Engineer: The target is a DUF551 domain-containing protein, with this sequence: MTTDNWIKVEEKLPNENETVWITNGKGWVALGCLAYVEDGYLWGISNGEIYPKDGKIMTEVDLEEELDVKFWHSVPDIPKILKQTTQDDNTR

The starting antibody Fv is: VH: QVQLVESGPALVKPTQTLTLTCSFSGFSLSADRLVISWIRQPPGKALEWLALILSERRKLYSSSLKTRLTISKDTSKSQVVLTMTNMDPVDTATYYCARVTYNVALDTLFLSLWGRGTLVTVSS VL: QPVLTQPPSASGTPGQRVTISCSGSSSNIGSNGVSWYQQVPGTAPKLLIYGNSSRRSGVPDRFSGSKSATSASLAISGLQSEDEADYYCAAQDGPRSLSTVFGGGTKLTVL

This is the structural model for those sequences.
Amino acid sequence: MTTDNWIKVEEKLPNENETVWITNGKGWVALGCLAYVEDGYLWGISNGEIYPKDGKIMTEVDLEEELDVKFWHSVPDIPKILKQTTQDDNTR
Amino acid sequence: QVQLVESGPALVKPTQTLTLTCSFSGFSLSADRLVISWIRQPPGKALEWLALILSERRKLYSSSLKTRLTISKDTSKSQVVLTMTNMDPVDTATYYCARVTYNVALDTLFLSLWGRGTLVTVSS
Amino acid sequence: QPVLTQPPSASGTPGQRVTISCSGSSSNIGSNGVSWYQQVPGTAPKLLIYGNSSRRSGVPDRFSGSKSATSASLAISGLQSEDEADYYCAAQDGPRSLSTVFGGGTKLTVL
Repeated sequence: MTTDNWIKVEEKLPNENETVWITNGKGWVALGCLAYVEDGYLWGISNGEIYPKDGKIMTEVDLEEELDVKFWHSVPDIPKILKQTTQDDNTR
Repeated sequence: QVQLVESGPALVKPTQTLTLTCSFSGFSLSADRLVISWIRQPPGKALEWLALILSERRKLYSSSLKTRLTISKDTSKSQVVLTMTNMDPVDTATYYCARVTYNVALDTLFLSLWGRGTLVTVSS
Repeated sequence: QPVLTQPPSASGTPGQRVTISCSGSSSNIGSNGVSWYQQVPGTAPKLLIYGNSSRRSGVPDRFSGSKSATSASLAISGLQSEDEADYYCAAQDGPRSLSTVFGGGTKLTVL
């Protein structure tokens, strides 16, 4: 069983606007997304504003024309306690 | 402190070319990850979007001003430059640069951080 | 004429609730999230609301936004004297466009 389920961009792309882990396979790892704007797909890299909403991880991204993404990986679902709670909102 | 600062001449004569610079500081990311838009506001009037640069290969301009505008990015200097040709007194305005941000889950784009603006007066 | 239509002015007294409307079309507000900006006279605009209803960090919860079809609304409850400013709505100009259109702005006076 492999514990490294990163997906090659060459083989499969994530759904657009889905928060995923991204990497060039060598020097950096980040949260980001694949976005469709104007005439094509662009990768966005998280700017650090990351929070849960409606069972999903939300992030703000900086779109980058030539971001060298080679691999991606899904992010886990948010913890059950966050999905069920009416406690103080810990993100904005 | 993350900041955007506009610079350029306070006074321009009609027909001259205006060159404005947006400088970034306090960002941990390289300038090639910053999407920048320019907006102007004539005194006492509404905001008017002018241009956007994501990369040297992806630029957008206001349709009404497209022939007069050129936008470029100098990532080595952490700067974006806007050039506007054939200035006229009606172009007197405060010019702002702003950071453009995209929110993944909301599929929305907005102007998350604005510079303080620079007033450009076009007069003989 | 601005692409998005806002009333040119609005007013209220301290403690009241005021709303500012923003009307657009299917290609801008109907297809994209609306953002709202506050401009205190003599200062740069500041982001209040994005994605129709999400408040930017540091914005008081008395500011709220909503959208229905091709119209959007900014509401300010518990009106305070420092809320006196110009307010602008904005949206992308077309589905998935990188360009932006603004409303004409609303001058809010706190009586």

Analyst: All structures and outcomes here are computed predictions, untested by experiment.

Engineer: Numbering sequentially along each chain, what happens with heavy-chain Y102Q plus light-chain L98G?

Analyst: That variant underperforms the starting design by a wide margin in silico. Heavy-chain Tyr102, in CDR-H3, hydrogen-bonds to target Asn17, rests against Ala35, Val61 and Leu63, and pairs backbones with Val61. Light-chain Leu98, in CDR-L3, covers target Val37 and Glu38. After the swaps, the antibody cannot be placed reliably. Lost hydrophobic surface may be responsible, but neither swap can be singled out.

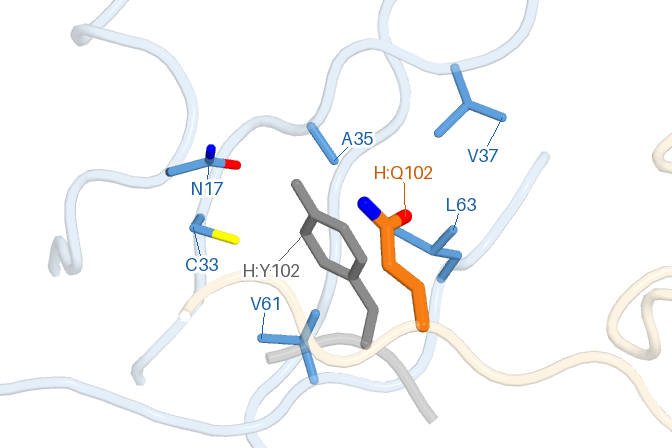
Heavy-chain Y102Q, with the old side chain gray, the new one orange, and target residues including Asn17, Ala35, Val61 and Leu63 blue. In every panel, a dashed line is a polar contact in that particular model; the discussion ignores those that don't recur across predictions.

Engineer: What about heavy-chain N103D, in CDR-H3?

Analyst: It outperforms the start in silico and becomes the incumbent, the design that further swaps build on. Like the asparagine, the aspartate hydrogen-bonds to target Tyr51, but it brings negative charge near target Glu60. Some contacts elsewhere disappear, including the bond from heavy-chain Tyr102 to target Asn17. The contacts do not explain the gain.

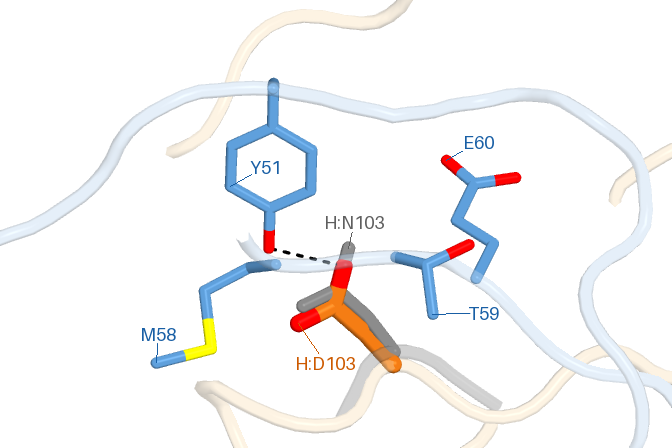
Heavy-chain N103D with target Tyr51, Met58, Thr59 and Glu60.

Engineer: How does heavy-chain R58F fare?

Analyst: It ties with the incumbent in silico and is not kept. In CDR-H2, the arginine touches target Leu42 and forms a salt bridge with Glu65. Phenylalanine gives up the bridge but lies against target Glu38, Leu42 and Glu65, so packing may compensate for the lost charge pair.

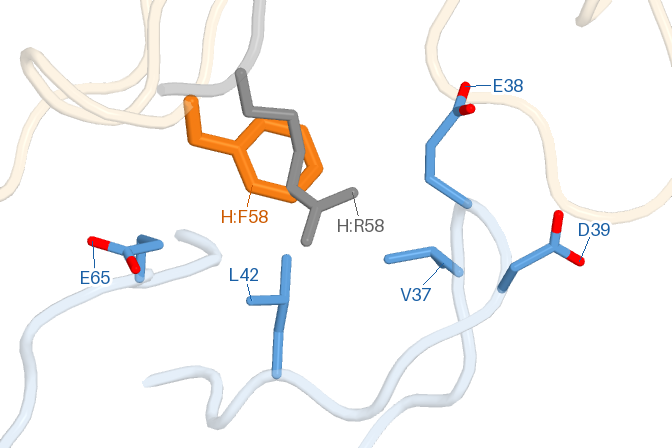
Heavy-chain R58F among target Glu38, Asp39, Leu42 and Glu65.

Engineer: And heavy-chain T101K together with light-chain R56H?

Analyst: In silico, the pair underperforms badly. The CDR-H3 lysine keeps threonine's contact with target Glu60 and adds a salt bridge to it. Meanwhile, the CDR-L2 histidine loses arginine's bridge to that same glutamate and finds no lasting partner. The new bridge apparently cannot replace the old, though either swap could be doing harm.

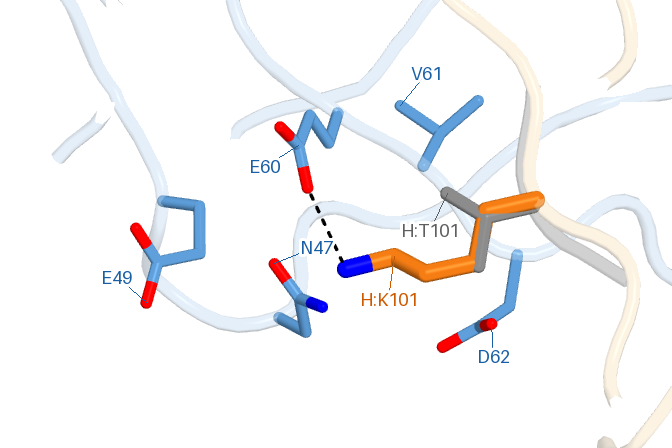
Heavy-chain T101K near target Glu60, Val61 and Asp62.

Engineer: What does light-chain R56L do alone?

Analyst: This variant underperforms the incumbent in silico. The salt bridge to target Glu60 disappears, and leucine makes no stable contact in return. As the swap is isolated, it suggests that light-chain Arg56 is valuable for its positive charge beside this acid.

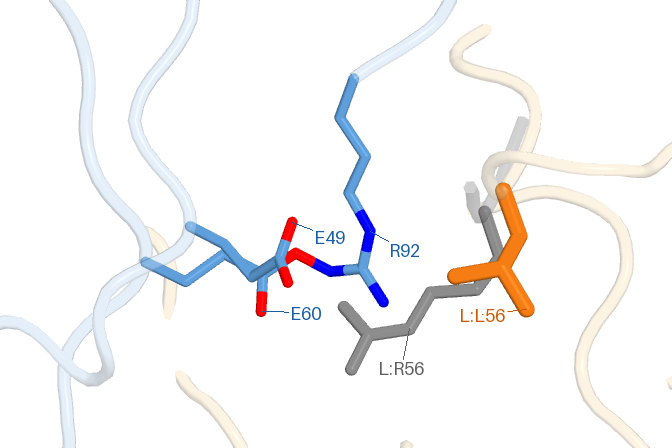
Light-chain R56L with target Glu49, Glu60 and Arg92.

Engineer: How about heavy-chain V35T, in CDR-H1?

Analyst: The result is level in silico, so valine stays. Both side chains only graze target Leu63. They are similar in size and branching, which probably makes the added hydroxyl easy to accommodate.

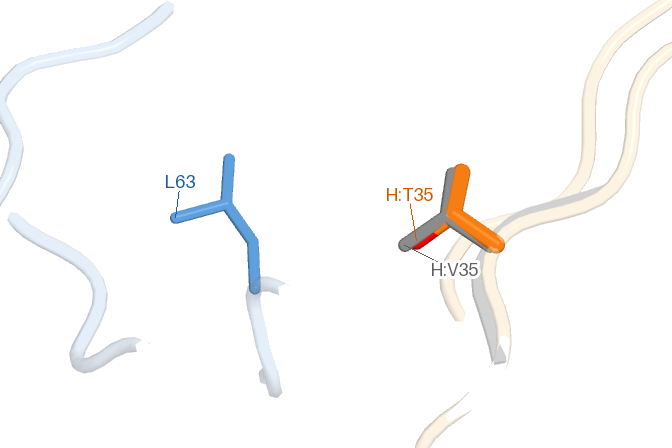
Heavy-chain V35T beside target Leu63.

Engineer: What comes of heavy-chain S55Y?

Analyst: It underperforms in silico. The CDR-H2 serine sits against target Glu65 and hydrogen-bonds to it, whereas tyrosine leaves that residue and leans on target Glu66. The ring may be too bulky for the space beside Glu65.

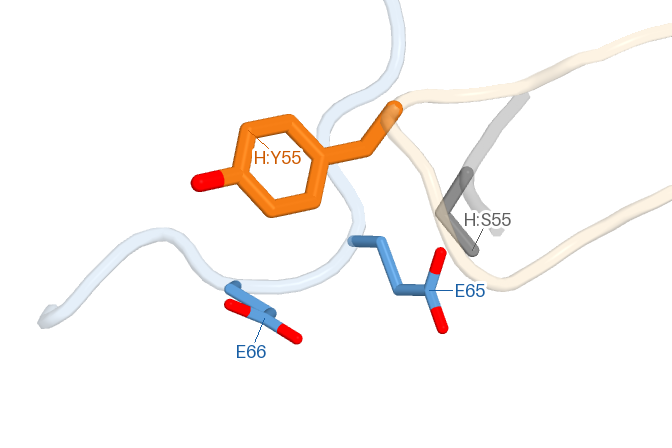
Heavy-chain S55Y with target Glu65 and Glu66.

Engineer: And heavy-chain R57D, in the same loop?

Analyst: That also underperforms the incumbent in silico. Arginine forms salt bridges with target Glu65 and Glu66, while aspartate loses them and puts its own negative charge near Glu66. Turning attraction into repulsion is the likely cost, and added CDR-H3 contacts with target Asn17 do not make up for it.

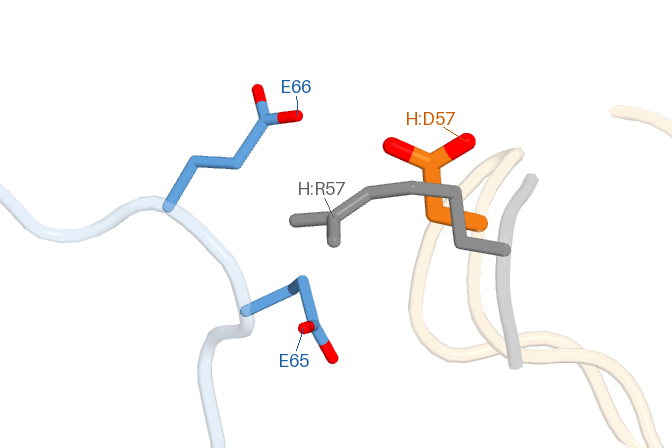
Heavy-chain R57D alongside target Glu65 and Glu66.

Engineer: What if heavy-chain L54A is combined with light-chain Y50D?

Analyst: The combination underperforms severely in silico. Heavy-chain Leu54, in CDR-H2, lies across target Leu63, Glu64 and Glu65, which alanine no longer reaches. Light-chain Tyr50, a framework residue, hydrogen-bonds to target Glu60. Aspartate there sets like charges side by side, although it gains a salt bridge with target Arg92. Heavy-chain Arg57 also lets go of target Glu65. Lost packing and repulsion are both plausible causes.

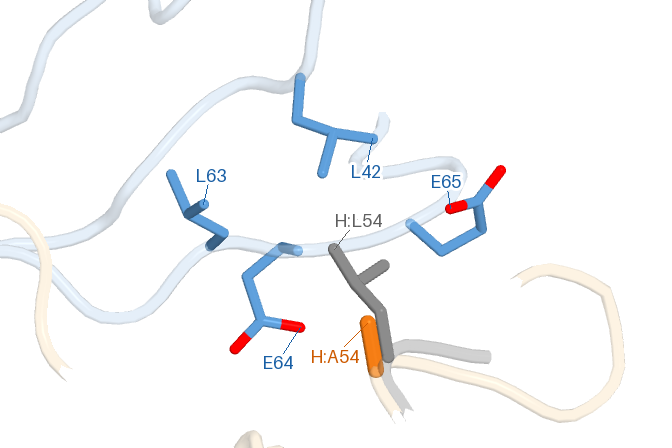
Heavy-chain L54A with target Leu42, Leu63, Glu64 and Glu65.

Engineer: How do heavy-chain L60R and Y102K fare together?

Analyst: They outperform the incumbent in silico, and both are carried forward. In CDR-H2, leucine only brushes target Glu38, but arginine forms a salt bridge with it. In CDR-H3, lysine retains tyrosine's contacts with target Ala35 and Val61, including the backbone hydrogen bond, and trades Cys33 and Leu63 for a hydrogen bond to Asn17. Extra positive charge probably suits this acidic surface, though the credit cannot be divided. An aromatic ring is evidently not required at heavy-chain 102.

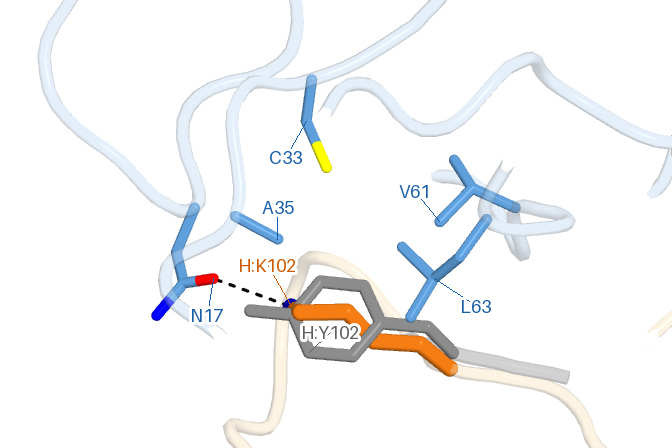
Heavy-chain Y102K among target Asn17, Cys33, Ala35, Val61 and Leu63.

Engineer: What about heavy-chain D32S with light-chain S54T?

Analyst: This variant outperforms in silico and takes over as the incumbent. The CDR-H1 aspartate sits at the edge of target Glu64, while serine has no persistent contact here. In CDR-L2, threonine reaches target Arg92, where serine had no partner. Removing an acid near an acid may help, as may the new packing, but neither is isolated.

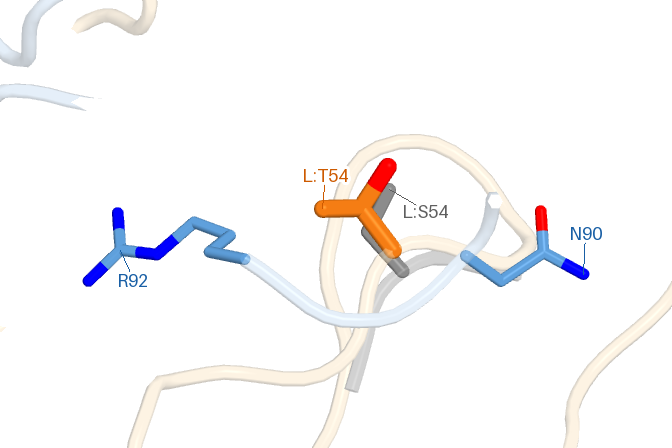
Light-chain S54T near target Asn90 and Arg92.

Engineer: And heavy-chain L106S, in CDR-H3?

Analyst: In silico it outperforms the incumbent, so the swap is kept. Leucine only skims target Asn17, and serine holds no target contact. Elsewhere, heavy-chain Ser32 gains a hydrogen bond to target Glu64, and heavy-chain Arg33 and Arg58 settle against target Ile45 and Val37, respectively. Other contacts go, including that of light-chain Thr54 with target Arg92. Any benefit seems indirect, perhaps from shedding a poorly buried hydrophobic group.

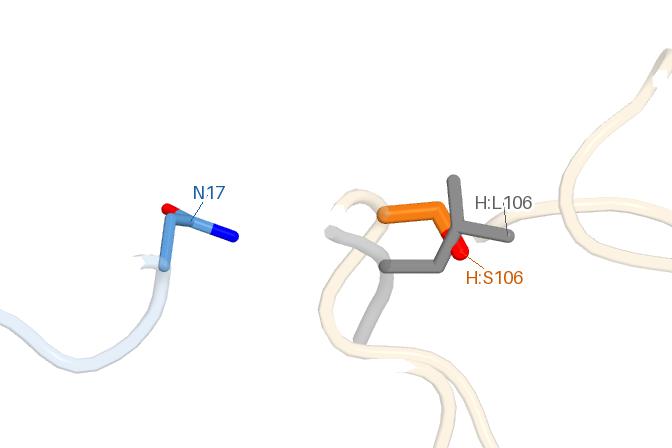
Heavy-chain L106S beside target Asn17.

Engineer: What happens with heavy-chain R58K plus V104G?

Analyst: The variant matches the incumbent in silico and is set aside. Lysine loses arginine's salt bridges to target Asp39 and Glu65. In CDR-H3, glycine gives up valine's broad packing, including on target Cys33, Met58 and Val61, but preserves the backbone hydrogen bond to Thr59. That bond may matter more than the side chain, although the contacts do not really explain why so much loss is tolerated.

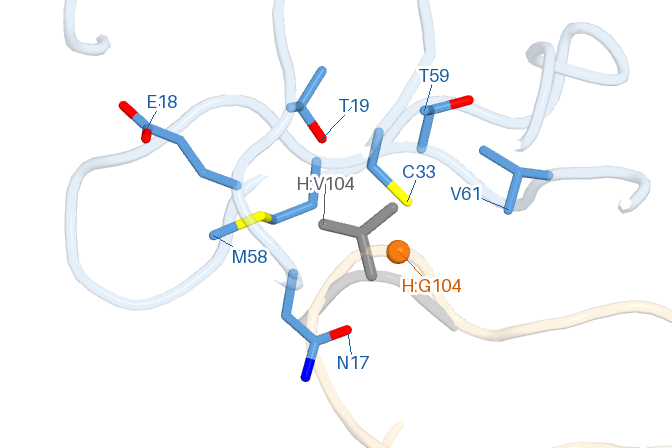
Heavy-chain V104G with target Asn17, Glu18, Cys33, Met58, Thr59 and Val61.

Engineer: How does heavy-chain S55A compare?

Analyst: It comes out even in silico, and serine remains. Alanine still touches target Glu65 but cannot make serine's hydrogen bond. Since tyrosine underperforms here and alanine does not, small size seems more important than the hydroxyl.

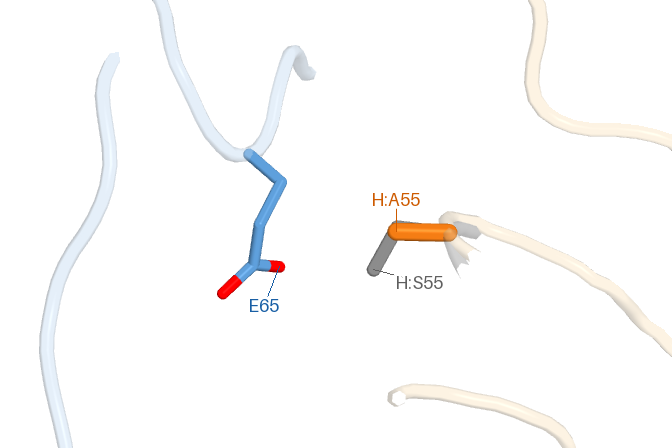
Heavy-chain S55A next to target Glu65.

Engineer: What do heavy-chain L29N and S106W do together?

Analyst: They underperform the incumbent in silico. In CDR-H1, asparagine loses leucine's faint contact with target Asp62. Tryptophan, unlike serine, reaches target Lys53, while heavy-chain Arg57 loses its salt bridge to target Glu66. A penalty for bulk at heavy-chain 106 would fit the L106S result, but the asparagine could equally be disturbing its own loop.

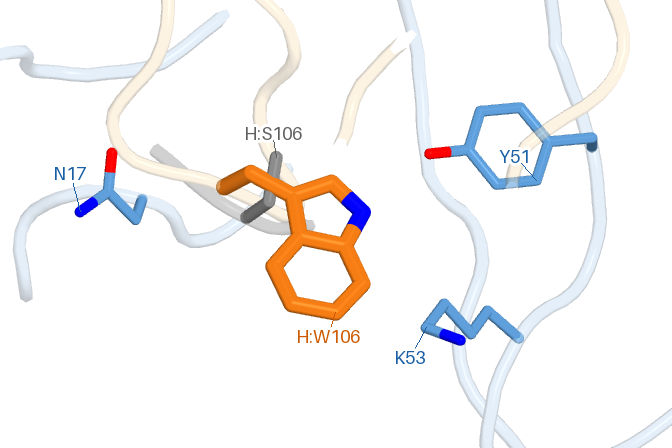
Heavy-chain S106W with target Asn17, Tyr51 and Lys53.

Engineer: And heavy-chain R33G, in CDR-H1?

Analyst: There is little difference in silico, so the incumbent stands. Arginine lies against target Ile45 and Asp62 and forms a salt bridge with Glu64, all of which glycine loses. However, heavy-chain Leu29 now meets target Ile45, and heavy-chain Ser30 hydrogen-bonds to target Glu64, so its neighbours appear to compensate.

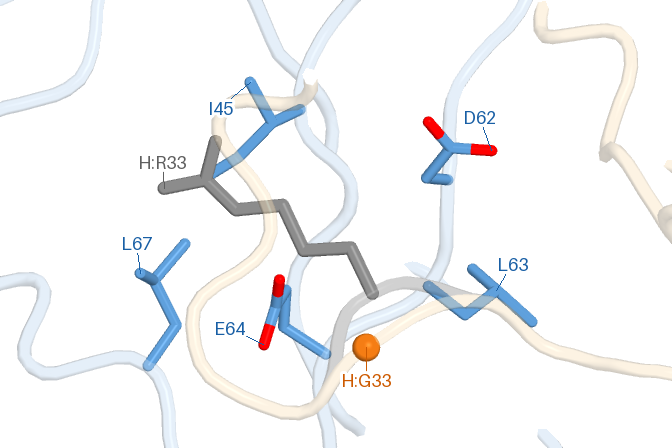
Heavy-chain R33G near target Ile45, Asp62 and Glu64.

Engineer: What about heavy-chain T101V with D107H?

Analyst: These CDR-H3 swaps draw level with the incumbent in silico and are not adopted. Valine touches target Glu60 as threonine does. Histidine replaces aspartate's like-charge approach to target Glu16 with a hydrogen bond, and rests against Glu16 and Asn17. That looks favorable locally, but changes elsewhere may offset it: heavy-chain Arg58 shifts a salt bridge from target Asp39 to Glu38 and loses packing against Glu65.

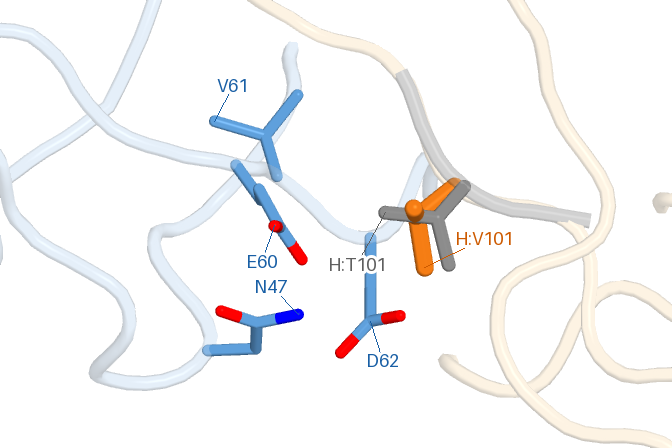
Heavy-chain T101V with target Asn47, Glu60, Val61 and Asp62.

Engineer: Which design is best overall?

Analyst: The incumbent established by heavy-chain L106S, which also carries heavy-chain D32S, L60R, Y102K and N103D and light-chain S54T. It far outperforms the start in silico, and its interface is predicted with confidence.

Its sequence is: VH: QVQLVESGPALVKPTQTLTLTCSFSGFSLSASRLVISWIRQPPGKALEWLALILSERRKRYSSSLKTRLTISKDTSKSQVVLTMTNMDPVDTATYYCARVTKDVASDTLFLSLWGRGTLVTVSS VL: QPVLTQPPSASGTPGQRVTISCSGSSSNIGSNGVSWYQQVPGTAPKLLIYGNSTRRSGVPDRFSGSKSATSASLAISGLQSEDEADYYCAAQDGPRSLSTVFGGGTKLTVL

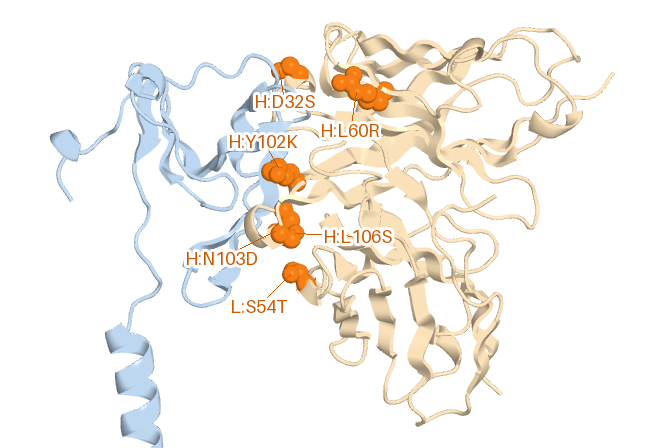
The whole final complex, with the target pale blue, the binder pale orange and side chains that differ from the start as orange spheres.

Engineer: So what does this target want from a binder?

Analyst: The predictions favor positive charge placed against its acids. The clearest cases are heavy-chain Arg57 by target Glu65 and Glu66, and light-chain Arg56 by target Glu60. Heavy-chain Arg60, introduced alongside another swap, pairs with target Glu38. Heavy-chain Arg99 and light-chain Arg96 bridge to target Asp62 and Glu16, respectively, though no variant tests them.

The modelled interface also rests on backbone hydrogen bonds from heavy-chain 102 and 104 to target Val61 and Thr59, with tyrosine or lysine at 102 supplying packing. Paired swaps tentatively favor keeping heavy-chain Leu54 against target Leu63, light-chain Leu98 against target Val37, and light-chain Tyr50 bonded to target Glu60. Small side chains are favored at heavy-chain 55 and 106, while heavy-chain 33 and 58 tolerate losing their arginines.

The predictions disfavor an acid at heavy-chain 57, a large ring at heavy-chain 55 and loss of the arginine at light-chain 56. Charge still has to be judged site by site, since heavy-chain Asp103 is favored despite lying near target Glu60, while the variant with heavy-chain Lys101 underperforms despite bridging to it.